# Shaping a minibinder against IalB

A phenylalanine on one strand of invasion protein IalB, from Rhodobacterales, offers an aromatic ring amid valines, prolines and alanines. A 68-residue minibinder lays its second helix across this site. Every structure here is a computer model, and each gain, loss or tie is calculated rather than measured.

Target sequence (possibly one domain of the protein): MVRLGFLWHWCAMFVFWGQVATAQIAVDGPYEQNFTDWRVLCQSPGETSTCQMLQSAAAGEDGPAVFLLSVSPGREAGASYAVVTVPLGVYLAPGIEIHVDQRRPFKVLYEVCDRTSCHAGFELSGAVLDAFRQGLDAKVRVWTAKTQAVEFPVSLRGFSAAYHHYQEQVSG

Starting binder: SEEEFLKNYSEWELKFFQAYFLLQALVSGKIPPGSEEAERIQNMSFEEFREELPEEFREFMEMLRRRQ

The two are predicted to dock like this:
């Protein structure tokens, strides 16, 4: 089972043409690019609503994503909006708790659950954005009962590089 | 093989699936909330988890692939 994004083939093509090919070649159409443990997905590069960053795990090549953390453009220029997606069956009242490295944790409330998942969103700006860009690891605490939670790992390796690239695509 | 299967995942992804295994066990009631078993599974390394619960993890991952 192979977990290759087809955008790696595009990156290899650019590298094959020389060390500056990626900097000089405009990318047309949809693409995916990996930055260590983060991905940038764009449908129409250069348009704010068409690029996002994400980290997810999937059981198998064609399996659905399990636990998704995504970053999309926010309402204000330079701001982004992050969404944590968790499985159904969780205890909703406390929301989730996010803990980056050794910094102070913060809570995020759930916004909506659909047929498959529950979603908790927050503005990714200021100190929170700085923590993500400088961080190596995070933990997302998800409650299953009043006194029981499970901690999920999140890798921040590649986040800063992905965020830089993502911003270049969404800012005009 | 099991080792070829595991090579397809990074270290954080493997720890993620360990956490997801625990979440599903707690939600379904297979593992009681607040139990020593829940605490151990949350805190052990992935290598320890795989060695102690190899069949359970394999079945869990197969279930995830088949269900959706």
């Amino acid at each position: 089972m192979v977990r290759l994004g087809f955008l790696w083939h595009w990156c290899a093509m650019f590298v094959f043409w020389g060390q500056v090919a990626t900097a000089q070649i405009a990318v047309d159409g949809p693409y995916e690019q990996n930055f260590t443990d983060w991905r940038v997905l764009c449908q129409s590069p250069g348009e704010t609503s068409t690029c996002q960053m994400l980290q997810s795990a999937a059981a198998g090549e064609d399996g659905p994503a399990v636990f998704l953390l995504s970053v999309s453009p926010g309402r204000e220029a330079g701001a982004s909006y992050a969404v944590v997606t968790v499985p159904l069956g969780v205890y909703l009242a406390p929301g989730i708790e996010i803990h980056v490295d050794q910094r102070r944790p913060f809570k995020v409330l759930y916004e909506v659950c659909d047929r498959t998942s529950c979603h908790a969103g927050f503005e990714l700006s200021g100190a929170v954005l700085d923590a993500f860009r400088q961080g190596l690891d995070a933990k997302v605490r998800v409650w299953t009962a009043k006194t029981q939670a499970v901690e999920f790992p999140v890798s921040l390796r590649g986040f800063s590089a992905a965020y830089h690239h993502y911003q270049e695509q969404v800012s005009g | 093989s099991e080792e070829e299967f595991l090579k397809n995942y990074s270290e954080w992804e493997l720890k993620f699936f360990q956490a997801y295994f625990l979440l599903q066990a707690l939600v379904s009631g297979k593992i009681p909330p607040g139990s020593e078993e829940a605490e151990r599974i949350q805190n052990m390394s992935f290598e320890e988890f795989r060695e102690e619960l190899p069949e359970e993890f394999r079945e869990f991952m197969e279930m995830l692939r088949r269900r959706q």

Each step mutates the working design, the best binder so far, and is compared with it. Mutations are always in the binder and carry forward only where stated.

## Helix 2 and the loop before it

Q: In the binder, loop residue Tyr9 hydrogen-bonds to the backbone of target Gly60, and Phe16 in helix 2 lies against target Ala57, Val66, Phe67, Phe152 and Pro153. What do Y9F and F16V do together?

A: Predicted affinity is higher, and both mutations enter the working design. Phe9 loses the hydrogen bond and only grazes target Ala58. Val16 keeps target Ala57, Phe152 and Pro153, while binder Trp12 gains a hydrogen bond to the Pro153 backbone. A smaller side chain at 16 may let the helix settle differently, but this pair cannot show which mutation helps.

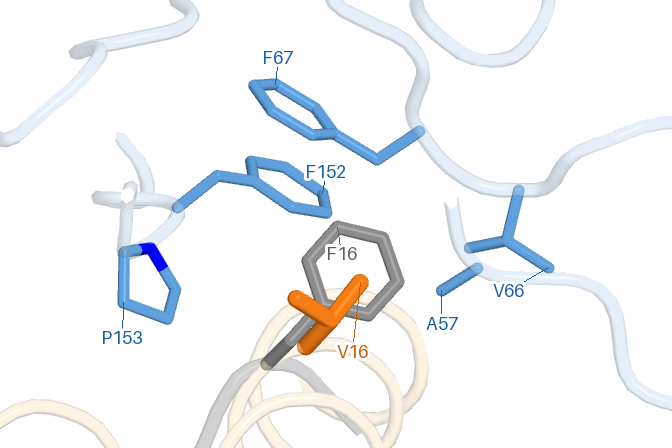
F16V beside target Ala57, Val66, Phe67, Phe152 and Pro153, with the old side chain gray, the new one orange and target residues blue. The close-ups each come from a single predicted structure, whose polar contacts are dashed; the discussion ignores those that don't recur across predictions.

Q: In helix 2, Glu13 brushes target Ser56 and Ala57, and Gln24 brushes target Pro87. How does the binder respond to E13F with Q24L?

A: Predicted affinity is far lower, and the pair is dropped. The model cannot place the binder reliably. Both mutations trade a polar side chain for a hydrophobic one, and either could be responsible.

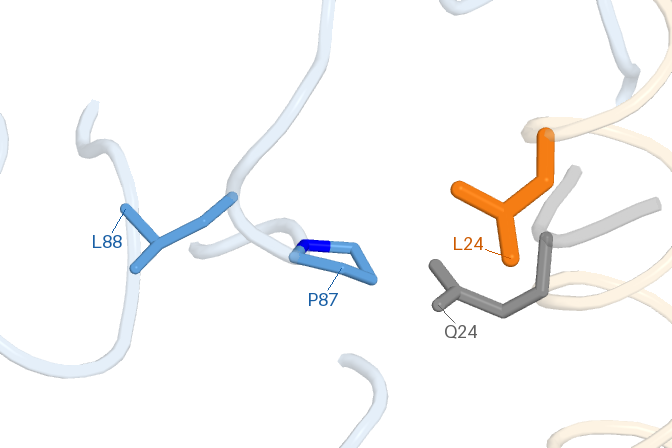
Q24L near target Pro87 and Leu88, with the variant overlaid on the earlier pose.

Q: Trp12, early in helix 2, covers target Gln55, Ser56, Ala57, Pro153 and Ser155 and hydrogen-bonds to the Pro153 backbone. What follows from W12N?

A: Predicted affinity is higher, so Asn12 joins the working design. It gives up the ring's contacts and hydrogen-bonds to target Gln55, while binder Val16 now reaches target Phe67. This partly polar patch seems to suit a small amide better than a bulky ring.

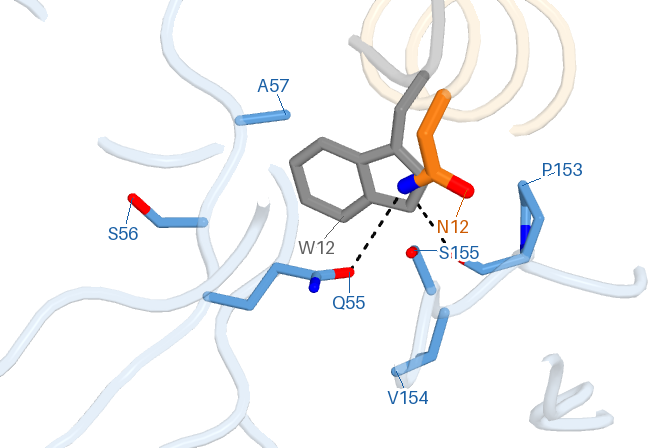
W12N among target Gln55, Ser56, Ala57, Pro153, Val154 and Ser155.

## Around the target's Ala59 loop

Q: Leu64 in helix 5 makes only glancing contact with target Ala59. What is the effect of L64K?

A: The mutation leaves predicted affinity much lower and is set aside. Lys64 does rest against Ala59, but binder Phe17 loses that residue, Val27 loses target Thr144, and binder Arg67 loses its hydrogen bond to the target Pro64 backbone. The lysine may shift the binder at the expense of its other contacts.

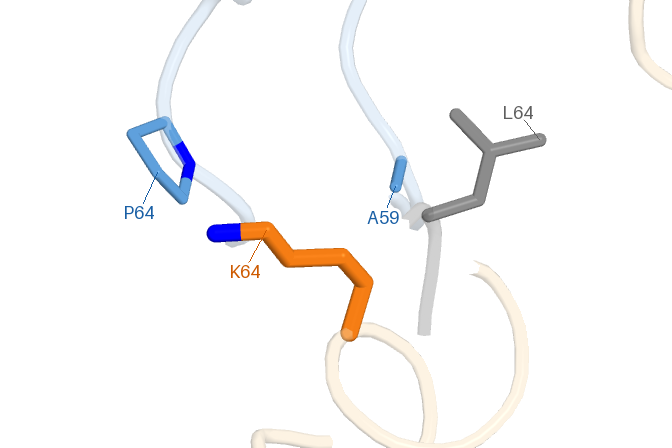
L64K near target Ala59 and Pro64, with the old binder overlaid on the new pose.

Q: Binder Phe9 now sits against target Ala59. What happens on reverting it with F9Y?

A: Predicted affinity is essentially unchanged, and Phe9 stays. Tyr9 keeps Ala59 and regains the hydrogen bond to the target Gly60 backbone, which may merely replace bonds to water. The tie suggests that F16V supplied the first step's gain, although the background now includes Asn12.

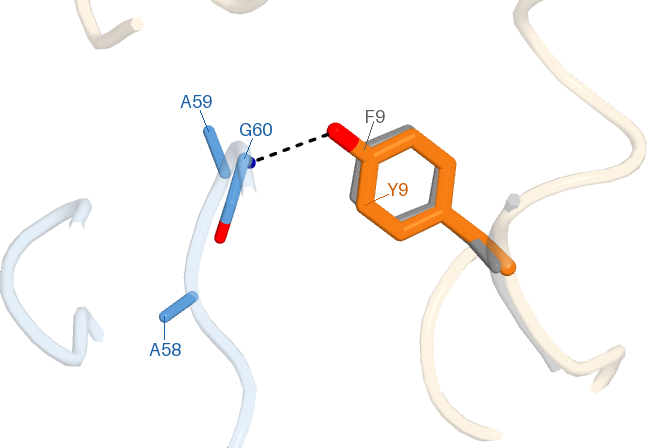
F9Y beside target Ala58, Ala59 and Gly60.

## Along the face of helix 2

Q: Binder Leu22 leans on target Val150. How does L22V fare?

A: Much lower predicted affinity keeps Leu22 in place. Val22 scarcely reaches Val150, and the binder's Pro33 and Gly34 lose their hold on target Gln148, including a hydrogen bond. Leucine's length and shape probably help seat both the helix and the following loop.

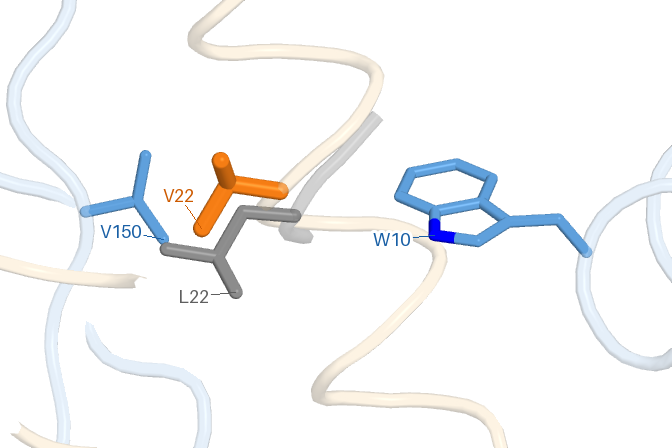
L22V with target Trp10 and Val150, the old binder overlaid on the new pose.

Q: Binder Glu13 lightly touches target Ser56 and Ala57. What does E13F do alone?

A: Predicted affinity is again far lower, with no dependable docking, and Glu13 stays. E13F is thus damaging without Q24L, whose own effect remains unknown. The glutamate's slight contacts do not explain the loss.

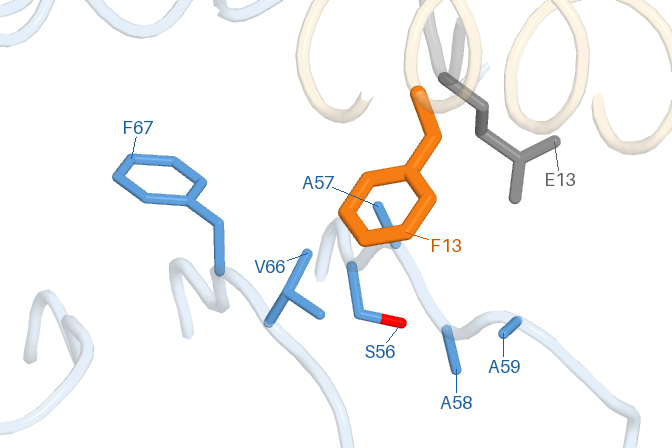
E13F near target Ser56, Ala57, Ala58, Ala59, Val66 and Phe67, overlaid on the earlier pose.

Q: Binder Val16 meets target Ala57, Phe67, Phe152 and Pro153, and binder Ala19 also meets Phe152. What comes of V16L with A19G?

A: With this pair, predicted affinity is much lower and the binding position uncertain, so neither is kept. Leucine may fit poorly, or glycine may loosen the helix while removing a methyl group from beside Phe152. The two effects cannot be separated.

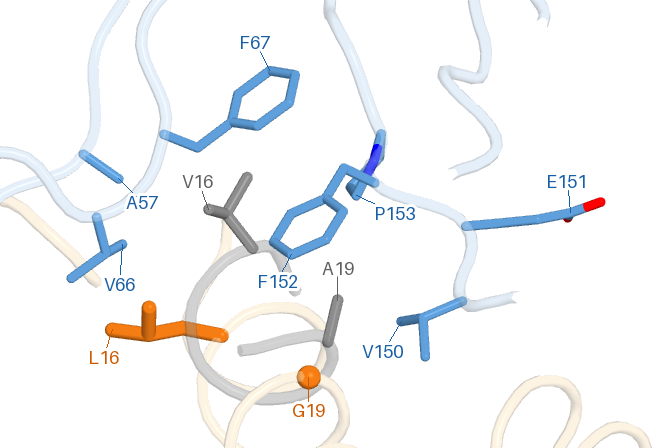
V16L and A19G near target Ala57, Val66, Phe67 and Val150 through Pro153, overlaid on the earlier pose.

Q: The ring of binder Tyr20 rests on target Val66 and Pro87. What is the result of Y20F?

A: Predicted affinity is far lower, and the working design retains tyrosine. The model finds no convincing placement. Only a hydroxyl has gone, which suggests that it matters, though no hydrogen bond from it to the target appears.

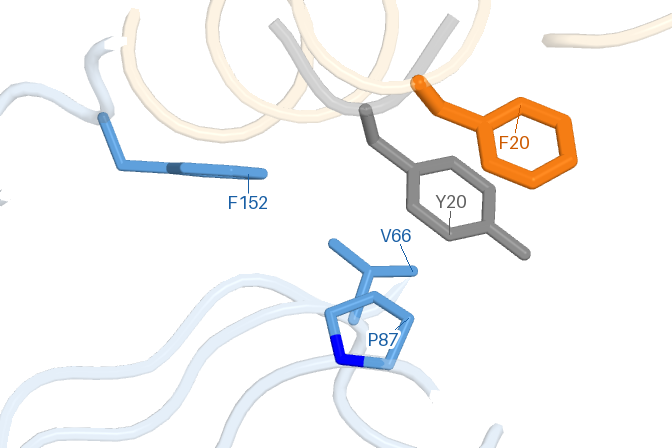
Y20F near target Val66, Pro87 and Phe152, overlaid on the earlier pose.

Q: And Y20W, at the same contact with target Val66 and Pro87?

A: Here too predicted affinity is much lower, and Tyr20 remains. Trp20 touches both target residues, so the contacts give no explanation. The position may need tyrosine's particular combination of ring size and polar tip.

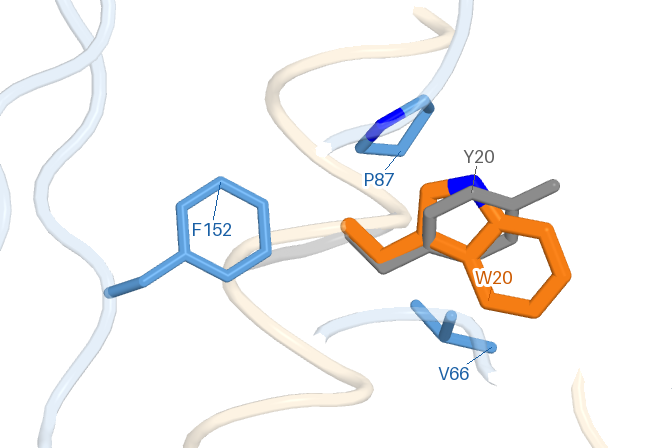
Y20W beside target Val66, Pro87 and Phe152.

Q: What does E13L do where binder Glu13 skims target Ser56 and Ala57?

A: It gives far lower predicted affinity, with no trustworthy binding position, and is discarded. Since both an aromatic and an aliphatic replacement lose, glutamate's charge or polarity may matter more than its direct contacts.

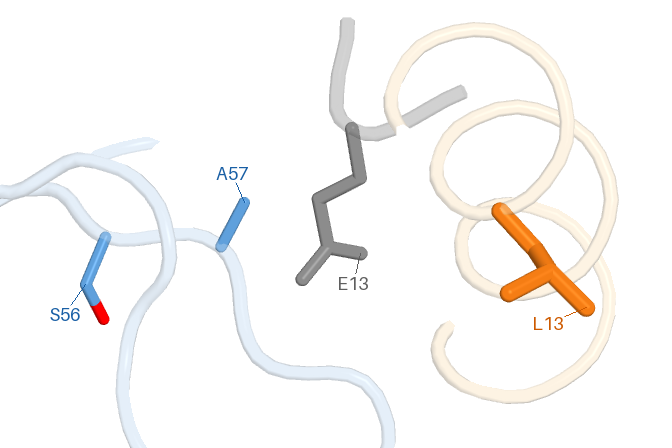
E13L near target Ser56 and Ala57, overlaid on the earlier pose.

## The flanks of the site

Q: Val27 in helix 2 touches target Gly89 and Thr144. Arg67 in helix 5 touches target Ala59 and Val66 and hydrogen-bonds to the Pro64 backbone. How do V27Q and R67L fare together?

A: Predicted affinity is much lower, and neither carries forward. Gln27 hydrogen-bonds to the backbone of target Leu88 and Gly89 but leaves Thr144, and binder Leu23 loses target Val150. Leu67 keeps the nonpolar contacts but cannot make arginine's hydrogen bond. The new bonds apparently fail to offset these losses, and either mutation could be the cause.

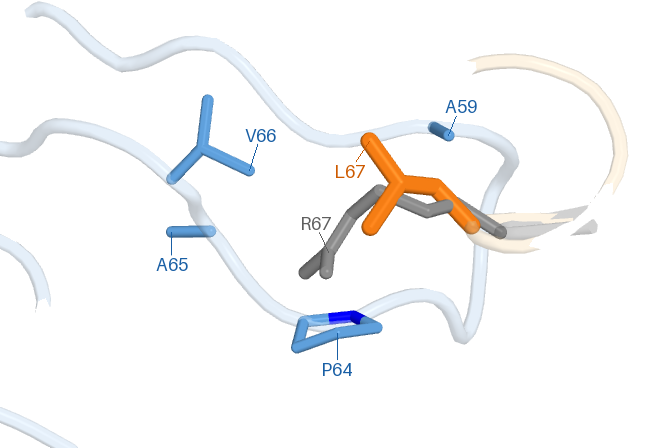
R67L beside target Ala59, Pro64, Ala65 and Val66.

Q: Back where binder Leu22 meets target Val150, what does L22F bring?

A: Far lower predicted affinity rules it out. Phe22 still contacts Val150, but binder Gln42 loses both Val150 and its hydrogen bond to the target Glu151 backbone, and Val27 loses target Thr144. Binder Leu64 gains target Ala59. With smaller and larger replacements both losing, this spot appears sized for leucine.

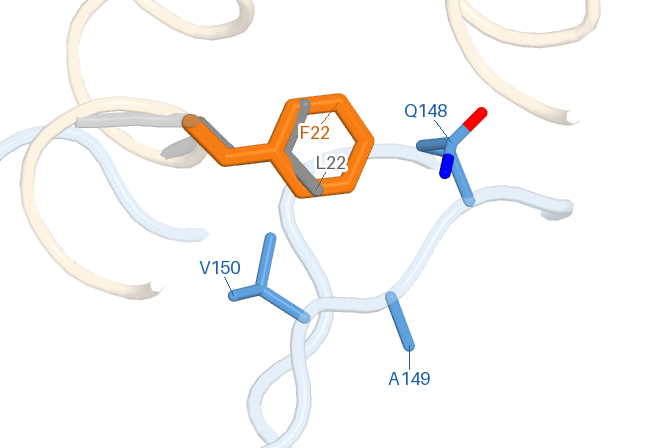
L22F beside target Gln148, Ala149 and Val150.

Q: Gln68, at the binder's C-terminus, grazes target Ala59 and Gly60. What about Q68R?

A: Predicted affinity is lower, though less drastically, and Gln68 stays. Arg68 only brushes Gly60, while binder Phe17 loses target Ala59 and Arg67 loses its bond to target Pro64. L64K costs those same contacts, so extra positive charge here may unsettle helix 5.

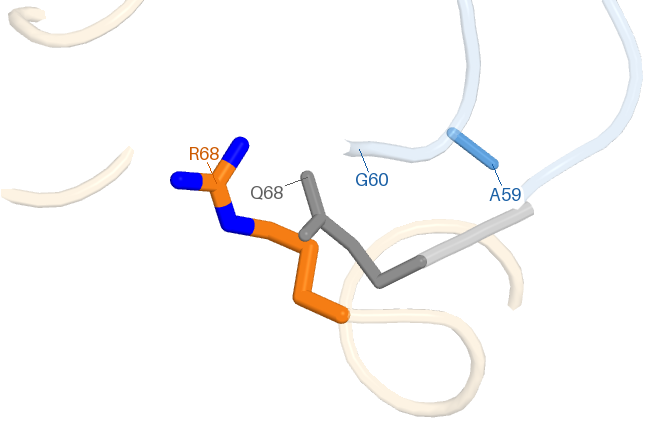
Q68R near target Ala59 and Gly60, with the old binder overlaid on the new pose.

## The strand that carries Phe152

Q: Binder Val16 nestles among target Ala57, Phe67, Phe152 and Pro153. Gln42 in helix 3 touches target Val150 and Glu151 and hydrogen-bonds to the Glu151 backbone. What do V16A and Q42A do?

A: Together they make predicted affinity far lower and are not adopted. The binder has no reliable placement. Alanine offers less hydrophobic surface at 16 and no side-chain hydrogen bond at 42, and either could account for this.

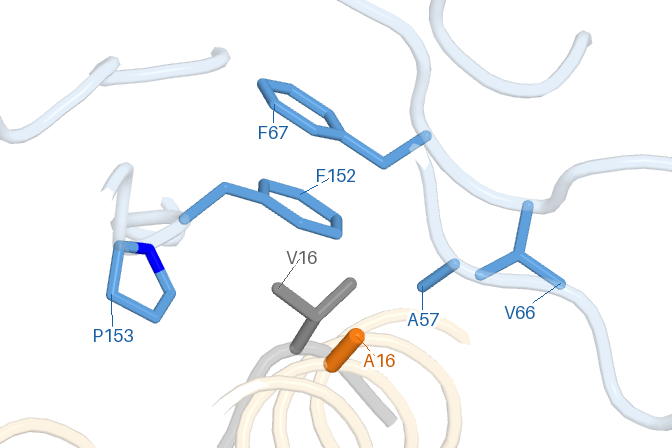
V16A near target Ala57, Val66, Phe67, Phe152 and Pro153, overlaid on the earlier pose.

Q: Binder Glu13 lies just within reach of target Ser56 and Ala57, while Leu23 in helix 2 sits among target Pro87, Thr144, Val150 and Phe152. What follows from E13K with L23T?

A: Predicted affinity is much lower, the docking is unresolved, and both are dropped. Lysine reverses the charge at a sensitive position, and threonine puts a short, polar side chain into a largely hydrophobic patch. Their separate shares are unknown.

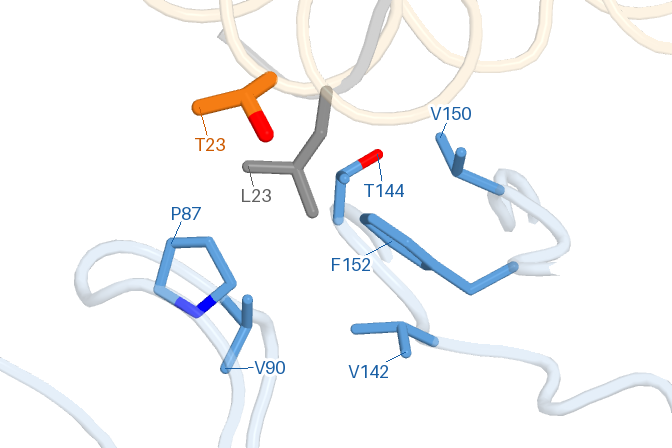
L23T near target Pro87, Val90, Val142, Thr144, Val150 and Phe152, overlaid on the earlier pose.

Q: Binder Gln42 lies along target Val150 and Glu151, bonded to the Glu151 backbone. What does Q42A do by itself?

A: Predicted affinity is far lower, with no credible placement, so Gln42 stays. Its amide probably anchors helix 3 to the edge of the strand. Q42A could explain the earlier paired loss, leaving the effect of V16A open.

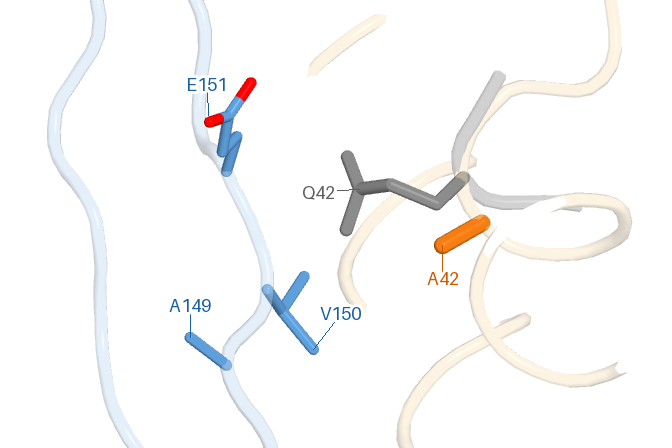
Q42A near target Ala149, Val150 and Glu151, overlaid on the earlier pose.

## What IalB wants from a binder

The best design carries Y9F, W12N and F16V. Its predicted affinity is higher than the starting binder's, and its interface is modelled with confidence.

Final binder: SEEEFLKNFSENELKVFQAYFLLQALVSGKIPPGSEEAERIQNMSFEEFREELPEEFREFMEMLRRRQ

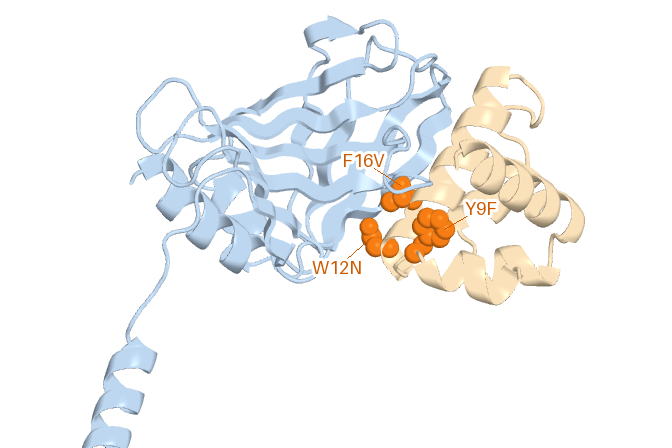
The whole final complex, with the target pale blue, the binder pale orange and side chains that differ from the start as orange spheres.

The predictions favor a closely fitted hydrophobic face on helix 2. Binder Val16, Ala19 and Leu23 surround target Phe152, and Phe17 covers target Ala57 through Ala59, though none of these was mutated alone. Position 20 prefers tyrosine against target Val66 and Pro87, and position 22 prefers leucine against target Val150.

Around that face, the predictions favor polar side chains: asparagine at 12 for target Gln55, glutamine at 42 for the target Glu151 backbone, and glutamate at 13 despite its slight contact. Position 9 accepts phenylalanine or tyrosine. The binder's Gly34 and Arg67 add hydrogen bonds to target Gln148 and Pro64.

The predictions argue against tryptophan at 12, hydrophobic replacements at 13, other rings at 20, resizing 22, trimming 42 to alanine, and adding positive charge at 64 or 68.